Interface edits in a minibinder against a putative Oryza tropinone reductase

The target is a putative tropinone reductase from Oryza.

Target sequence: MNQVTRNLASEWARDGVRVNCVAPGYIKTPLLADYVASEIFEESDYSRIPLGRVGDPEEISSLVAFLCMPAASYITGQVICVDGGSILS

Starting binder: PPEFPDVDPPDNPIEDGKVVIELPNGKKITLDLDKDPSISDDEELAGYMFLIIVKGNRVKVLPEEV

The predicted pose of the binder on its target:
Amino acid sequence: MNQVTRNLASEWARDGVRVNCVAPGYIKTPLLADYVASEIFEESDYSRIPLGRVGDPEEISSLVAFLCMPAASYITGQVICVDGGSILS
Amino acid sequence: PPEFPDVDPPDNPIEDGKVVIELPNGKKITLDLDKDPSISDDEELAGYMFLIIVKGNRVKVLPEEV
């Protein structure tokens, strides 16, 4: 995905096209709640997320929406992880 | 020659400030760029990366399974 994003952004920039990617980390869903209840995803796993919590779906959708807007017009070729810092491990 | 995905640039303008994401299961999620982007189908956003392609006021958002 990262290389696809960069290649399309580079190739299409001359045509005024921006290409970005949003990659979610752990997000609060019914499936994740089931994993916590069954001890598959434990409380200690939150300590591996620098922000100390899982994200909300709105934290993904708001970034997707922002990247569609003119305010993001200088952002292209980026893969943005929305993961509370988990990738930094 | 490089091999890129066969992804077409967007050709439809954003209408009424809304962007529609069609998931592989046929479900459509609408993002309203003019209001709070809190959406009722939130759990389904968690399973995908999103490739976002913008040309002027034309937008395509493609979910990709991880």
């Amino acid at each position: 995905m990262n290389q696809v994003t960069r290649n399309l952004a580079s190739e299409w920039a001359r045509d005024g096209v921006r290409v970005n990617c949003v990659a979610p980390g752990y997000i609060k869903t019914p499936l994740l709640a089931d994993y916590v209840a069954s001890e598959i995803f434990e409380e200690s796993d939150y300590s591996r997320i620098p922000l100390g919590r899982v994200g909300d779906p709105e934290e993904i959708s708001s970034l997707v929406a922002f990247l569609c807007m003119p305010a993001a017009s200088y952002i292209t070729g980026q893969v943005i992880c929305v993961d509370g810092g988990s990738i930094l491990s | 020659p490089p091999e890129f995905p066969d992804v077409d640039p967007p050709d439809n303008p954003i209408e009424d400030g809304k962007v529609v994401i069609e998931l592989p299961n046929g479900k459509k999620i609408t993002l309203d760029l003019d209001k709070d982007p809190s959406i009722s189908d939130d759990e389904e956003l968690a399973g995908y990366m999103f490739l976002i392609i913008v040309k002027g006021n034309r937008v395509k958002v493609l979910p990709e399974e991880v």

All structures and binding outcomes are computed predictions, untested by experiment.

Mutant 1. Pro9→Tyr/Pro37→Ser/Lys55→Asn replaces binder residues that touch target Trp12, Ser61 and Ser62, and Val17, respectively. Applied to the starting design, the first incumbent, these edits are predicted to strongly disfavor binding. The mutant cannot be placed reliably on the target. Losing both prolines may loosen their loops, but no edit is isolated.

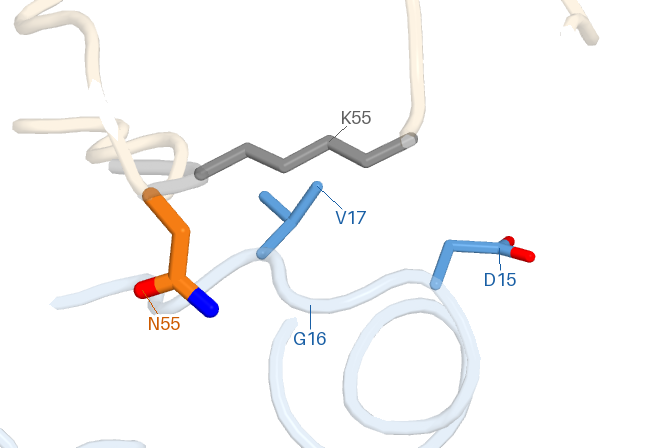
Lys55→Asn beside target Asp15, Gly16 and Val17, with the old side chain gray, the new one orange and target residues blue. Only one of the repeated predictions is pictured each time, with dashes for its possible hydrogen bonds; the text follows the consensus of the predictions, so the two can differ.

Mutant 2. Val19→Ala/Ile52→Val/Lys55→Tyr alters strand residues lying against target Cys68, Val64 and Leu67, and Val17, respectively. The combination makes predicted binding weaker. Tyr55 still meets target Val17, but Ala19 loses its contact, and Val52 retains only its backbone hydrogen bond to target Asn20. The shorter side chains probably leave the target helix less well covered.

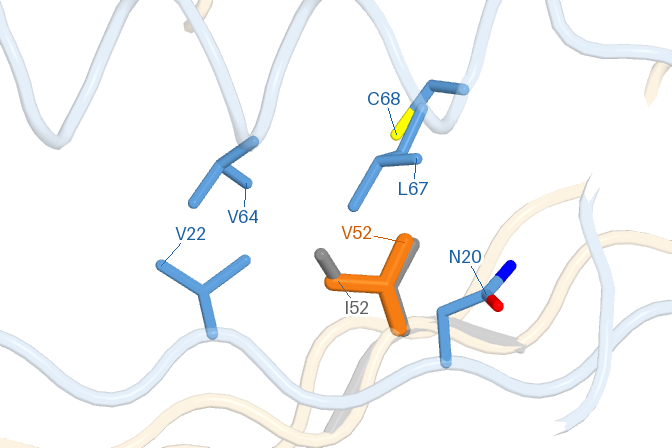
Ile52→Val with target Asn20, Val64 and Leu67.

Mutant 3. In Pro5→Glu/Leu31→Ala/Leu51→Gln/Val59→Ile, the original Pro5 touches target Val4, Leu31 target Val64 and Ala65, Leu51 target Thr5 and Val19, and Val59 target Cys68. With these edits applied, binding is expected to be greatly reduced. No dependable complex emerges. Shortening one leucine and making the other polar plausibly removes needed hydrophobic surface.

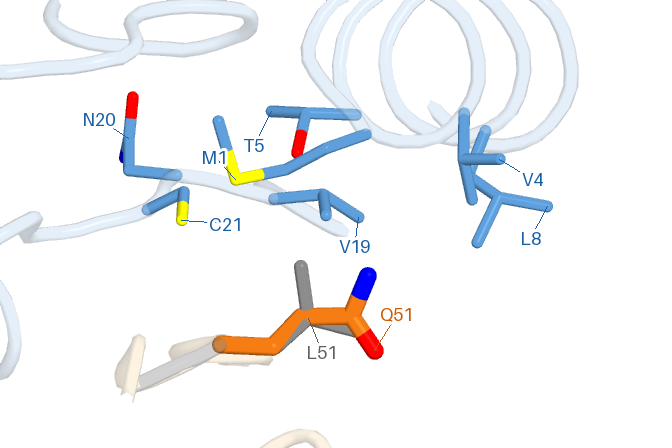
Leu51→Gln among target Thr5, Leu8, Val19 and Cys21.

Mutant 4. Asp8→Ser/Asp42→Ser/Ile52→Asn changes a loop residue grazing target Trp12, a helix residue against target Pro57, and the strand residue against target Val64 and Leu67. Were the binder to take on these edits, the predicted result would be improved binding, and the mutant becomes the incumbent. Ser42 keeps its contact, adds target Glu58 and hydrogen-bonds to target Ser61. Asn52 keeps its pairing with target Asn20 and its contact with Leu67, and hydrogen-bonds to the target Val64 backbone. Ser8 remains marginal. The gain may reflect the new bonds and the removal of a negative charge near target Glu58.

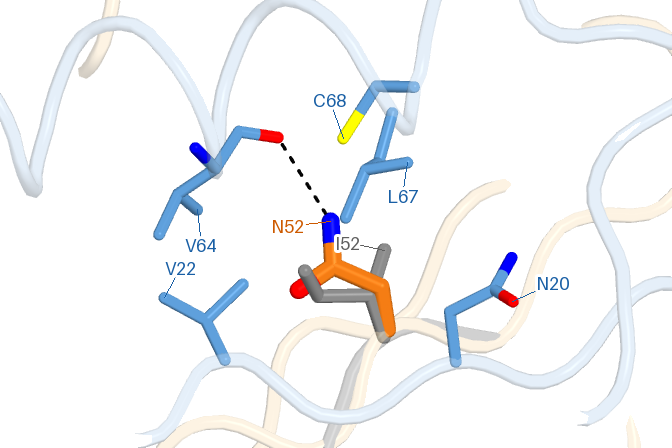
Ile52→Asn with target Asn20, Val64 and Leu67.

Mutant 5. Of the residues replaced in Glu3→Lys/Asn57→Asp/Glu64→Arg/Val66→Leu, only Glu64 consistently touches the target, at Met1. This variant is predicted to bind better and is carried forward. Arg64 keeps that contact, Lys3 and Asp57 stay off the interface, and Leu66 reaches target Pro24. The longer terminal side chain may extend the hydrophobic interface, although the charge changes could also contribute.

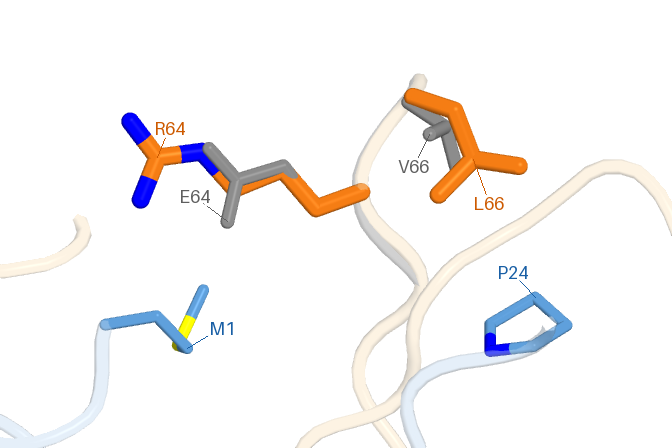
Glu64→Arg/Val66→Leu with target Met1 and Pro24.

Mutant 6. Pro2→Ser/Val7→Met/Pro9→Leu/Leu33→Tyr edits the binder's loops. Pro2 has no lasting partner, Val7 touches target Leu8, Pro9 target Trp12, and Leu33 target Ala65, Cys68 and Met69. According to the model, the set likely diminishes binding sharply. Ser2, Met7 and Leu9 hold no stable contacts. Tyr33 shifts to target Phe66 and Met69, with a backbone hydrogen bond to target Ser62, while binder Asp36 approaches target Glu58. Loop detachment and repulsion between these acids may both cost binding.

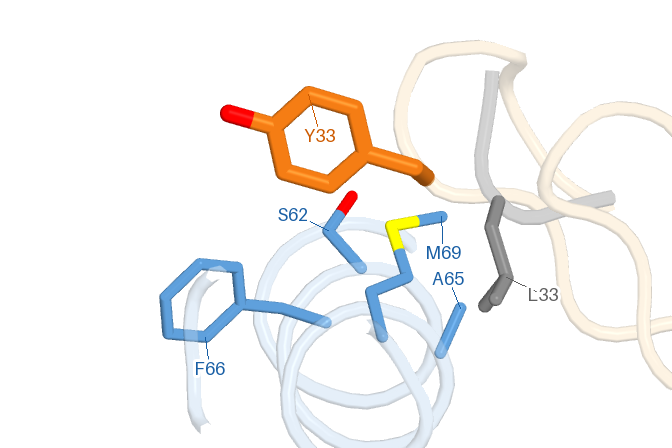
Leu33→Tyr with target Ser62, Ala65, Phe66 and Met69, the old binder overlaid on the new pose.

Mutant 7. In Leu45→Met/Ala46→Leu/Phe50→Leu/Leu66→Tyr, the outgoing Leu45 grazes target Ser61, Ala46 touches target Ile27 and Pro57, and Leu66 meets target Pro24. Phe50 pairs its backbone with target Val22 and rests against target Val64. Applied to the incumbent, the edits strongly disfavor predicted binding. The binder's placement becomes uncertain, so crowding at position 46 and loss of the ring at 50 are only candidate explanations.

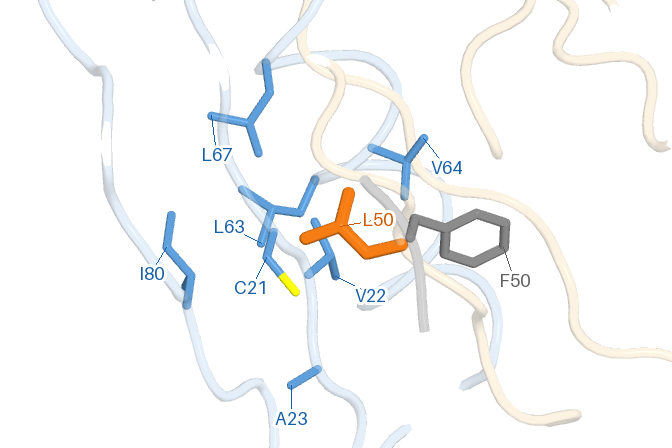
Phe50→Leu overlaid on the earlier design's pose, with target Val22, Val64 and Leu67.

Mutant 8. Pro5→Lys/Pro63→Val replaces a loop proline and a strand proline, neither in sustained contact with the target in the incumbent. The pair makes predicted binding stronger and is retained. Neither new residue engages the target, but binder Phe50 gains packing against target Val22. The benefit is presumably indirect, perhaps because valine suits a strand better than proline does.

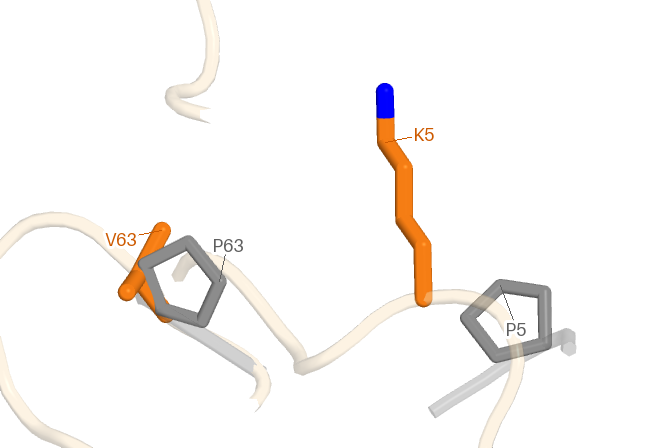
Pro5→Lys/Pro63→Val, the old binder overlaid on the new pose, with no target residue near enough to draw.

Mutant 9. Leu33→Ile/Gly47→Ser/Phe50→Gln/Asn52→Phe alters the leucine covering target Ala65, Cys68 and Met69, a glycine skimming target Pro24, the ring against target Val22, Ile60 and Val64, and the asparagine bonded to target Val64. With these edits applied, predicted binding is much reduced. Ile33 keeps only target Met69, Ser47 is unengaged, and Gln50 keeps only its backbone pairing. Phe52 touches target Val22, Val64 and Cys68 but loses the hydrogen bond to Val64. The new ring apparently cannot offset these losses.

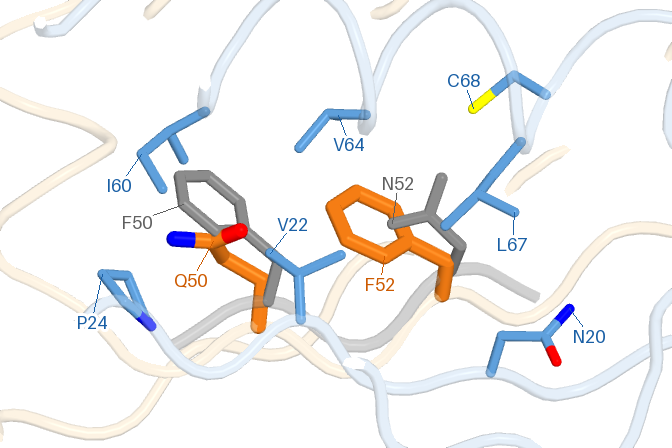
Phe50→Gln/Asn52→Phe with target Val22, Ile60, Val64 and Cys68.

Mutant 10. Pro9→Leu/Ile39→Thr/Leu45→Phe/Val61→Leu replaces residues touching target Trp12, Glu58, Ser61 (lightly) and Val64, respectively. Were the binder to adopt them, a large loss of binding would be expected. Leu9 adds target Val17, Leu61 adds target Cys68, and Phe45 lies against target Ile60 and Ser61. However, Thr39 disengages and binder Ser42 loses its hydrogen bond to target Ser61. The added bulk may displace better-fitting contacts.

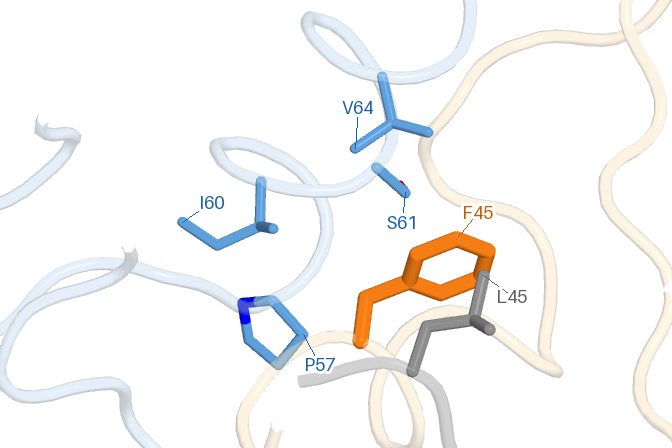
Leu45→Phe with target Pro57, Ile60, Ser61 and Val64.

Mutant 11. Ser8→Thr/Phe50→His changes a residue brushing target Trp12 and the ring against target Val22, Ile60 and Val64. The variant is predicted to bind about as well, and the incumbent stays. Thr8 remains peripheral. His50 keeps the backbone pairing and the target Val64 contact, but not the packing against Val22 or Ile60. A flat aromatic ring may suffice here even when smaller and more polar.

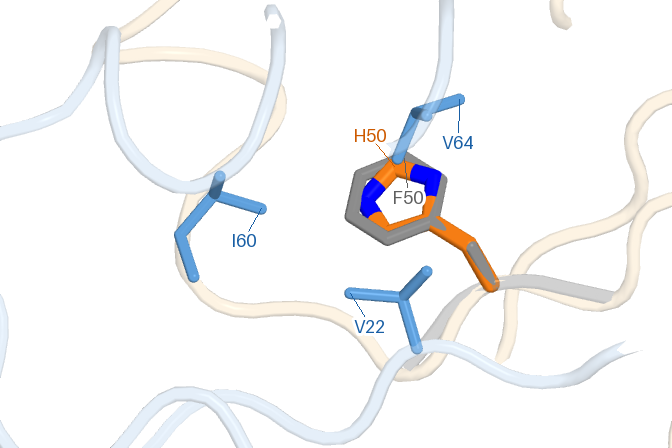
Phe50→His with target Val22, Ile60 and Val64.

Mutant 12. Ile39→Leu/Phe50→Asp/Ile53→Phe replaces the same ring and the isoleucines touching target Glu58 and Trp12. The model indicates that these edits likely diminish binding severely. It finds no trustworthy bound arrangement. Burying a carboxylate among target Val22, Ile60 and Val64 would probably be costly, though the other edits may share responsibility.

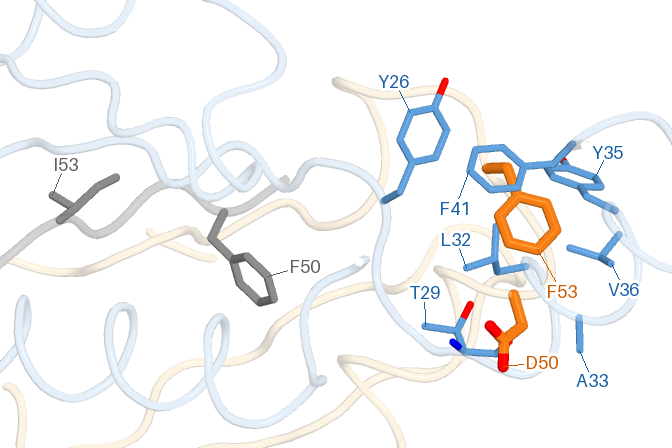
Phe50→Asp/Ile53→Phe overlaid on the earlier design's pose, with target Tyr26, Leu32, Tyr35 and Phe41.

Mutant 13. Pro9→Ala/Leu31→Val/Lys55→Ala trims residues contacting target Trp12, Val64 and Ala65, and Val17, respectively. Applied to the incumbent, the trimming is computed to disfavor binding heavily. The mutant has no well-defined position on the target, possibly because it sheds nonpolar surface at several separate sites at once.

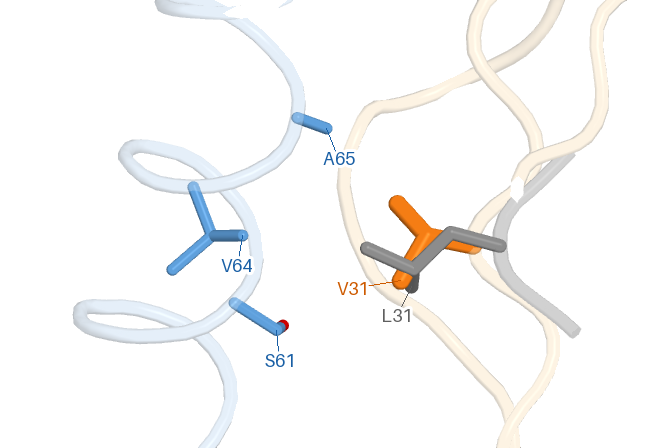
Leu31→Val with target Ser61, Val64 and Ala65.

Mutant 14. Pro9→Ala/Pro37→His/Ala46→Ile changes loop residues against target Trp12, Ser61, and Ile27 and Pro57, respectively. The edits make modelled binding far weaker. Ala9 only grazes the tryptophan, His37 forms a backbone hydrogen bond to target Ser61 and meets Ser62 and Ala65, and Ile46 trades target Pro57 for Thr29. Binder Ser42 loses its hydrogen bond and Leu66 leaves target Pro24, suggesting that the larger residues shift the binder's seating.

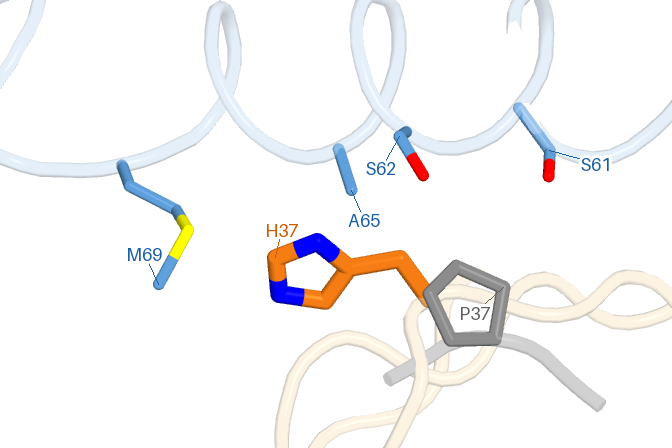
Pro37→His with target Ser61, Ser62, Ala65 and Met69.

Mutant 15. In Val7→Ile/Pro9→Val/Pro37→Leu/Ile53→Leu, the original Val7 skims target Leu8 and Trp12, Pro9 and Ile53 both touch that tryptophan, and Pro37 meets target Ser61. With the set applied, binding is expected to fall steeply. Ile7 engages its partners more fully and Val9 keeps its contact, but Leu53 moves to target Val19 and Leu37 to target Ser62 and Ala65. Binder Ser42 switches its hydrogen bond from target Ser61 to Glu58. This rearrangement may outweigh the added packing.

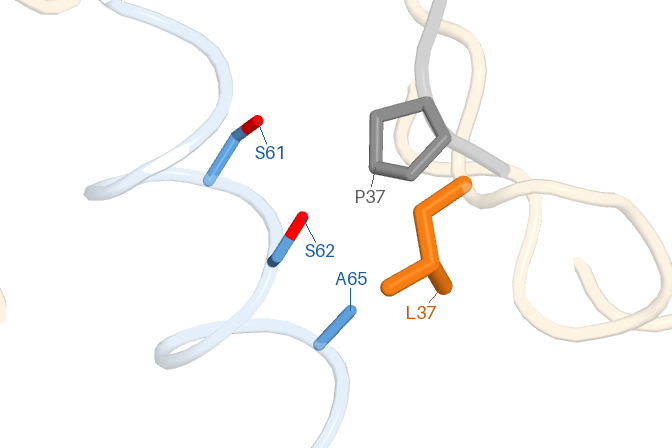
Pro37→Leu with target Ser61, Ser62 and Ala65.

Mutant 16. Phe4→Tyr/Glu43→Trp/Phe50→Met/Gly56→Thr replaces residues against target Met1 and Pro57, the ring against target Val22, Ile60 and Val64, and a glycine brushing target Gly16. Were the binder to take these on, the predicted result would be a major loss of binding. No reliable complex is available to explain it, although losing the ring or restricting the glycine loop could contribute.

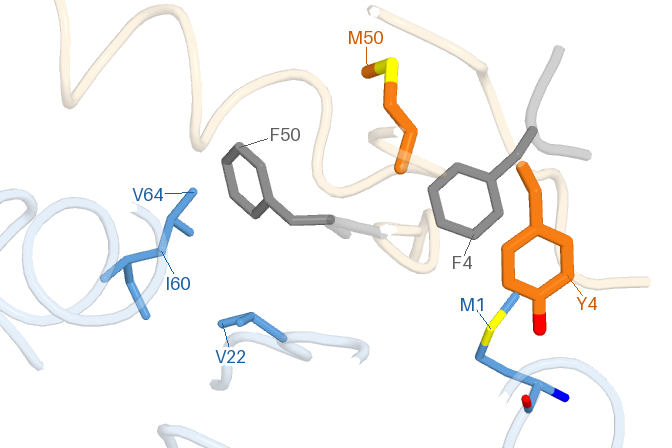
Phe4→Tyr/Phe50→Met overlaid on the earlier design's pose, with target Met1, Val22, Ile60 and Val64.

Mutant 17. Leu33→Phe/Lys55→Gln/Leu66→Tyr alters the leucine over target Ala65, Cys68 and Met69 and the residues touching target Val17 and Pro24. The variant is predicted to bind far worse. Phe33 keeps the same partners and Gln55 adds a hydrogen bond to the target Asp15 backbone, but Tyr66 only skims target Ala23 and Pro24. Binder Leu31 loses target Ala65, and Ser42 loses target Pro57 and Glu58. The bulkier rings may ease neighboring residues off the target.

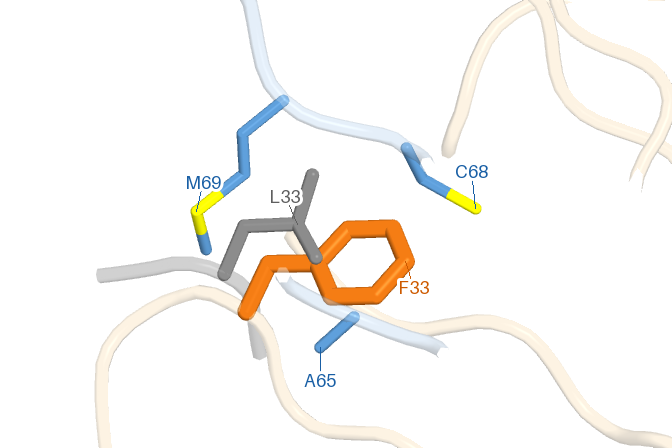
Leu33→Phe with target Ala65, Cys68 and Met69.

Mutant 18. Pro37→His/Phe50→Leu replaces the proline on target Ser61 and the ring on target Val22, Ile60 and Val64. By the model's account, the pair likely diminishes binding greatly. His37 gains a backbone hydrogen bond to target Ser61 and reaches Ala65 and Met69, while binder Ser42 loses its own bond to that serine. Leu50 retains only target Val22, suggesting that it cannot bridge the target's strand and helix as a ring does.

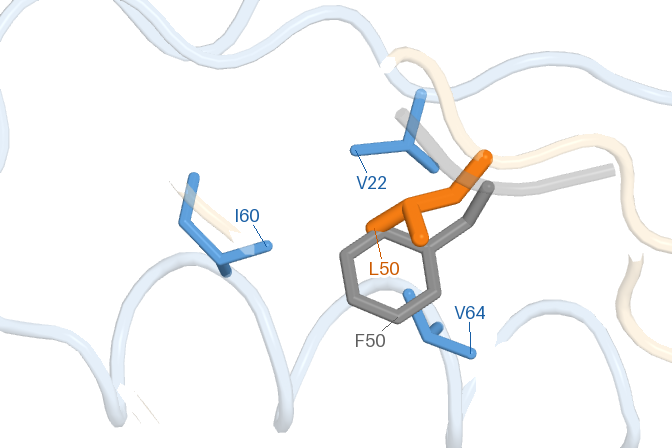
Phe50→Leu with target Val22, Ile60 and Val64.

The best design is mutant 8, which also carries the edits of mutants 4 and 5. It is predicted to bind far better than the start, with a confidently modelled interface.

Final binder: PPKFKDVSPPDNPIEDGKVVIELPNGKKITLDLDKDPSISDSEELAGYMFLNIVKGDRVKVLVREL

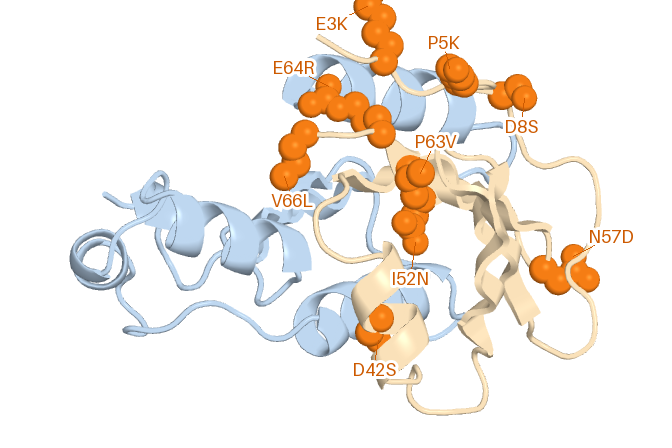
The final complex, with the target pale blue, the binder pale orange and side chains that differ from the start as orange spheres.

The predictions favor a binder strand whose positions 50, 52 and 54 pair with the backbone of target Val22, Asn20 and Arg18. They prefer a ring at 50, Phe or His, and favor Asn52 and Ser42 together, hydrogen-bonded to target Val64 and Ser61. Medium-sized aliphatic residues, binder Leu31, Leu33, Val59 and Val61, cover the target surface from Val64 to Met69. Binder Pro9 and Ile53 hold target Trp12, while Pro37, Lys55 and Leu66 meet target Ser61, Val17 and Pro24.

The predictions disfavor replacing binder Pro9, Pro37 or Lys55, shortening Leu31, putting aromatic rings at 33 or 66, and removing the ring at 50. Because every mutant combines edits, these preferences are inferred from recurring patterns. In particular, extra contacts from larger side chains repeatedly accompany weaker predicted binding when binder Ser42 loses its hold on the target helix.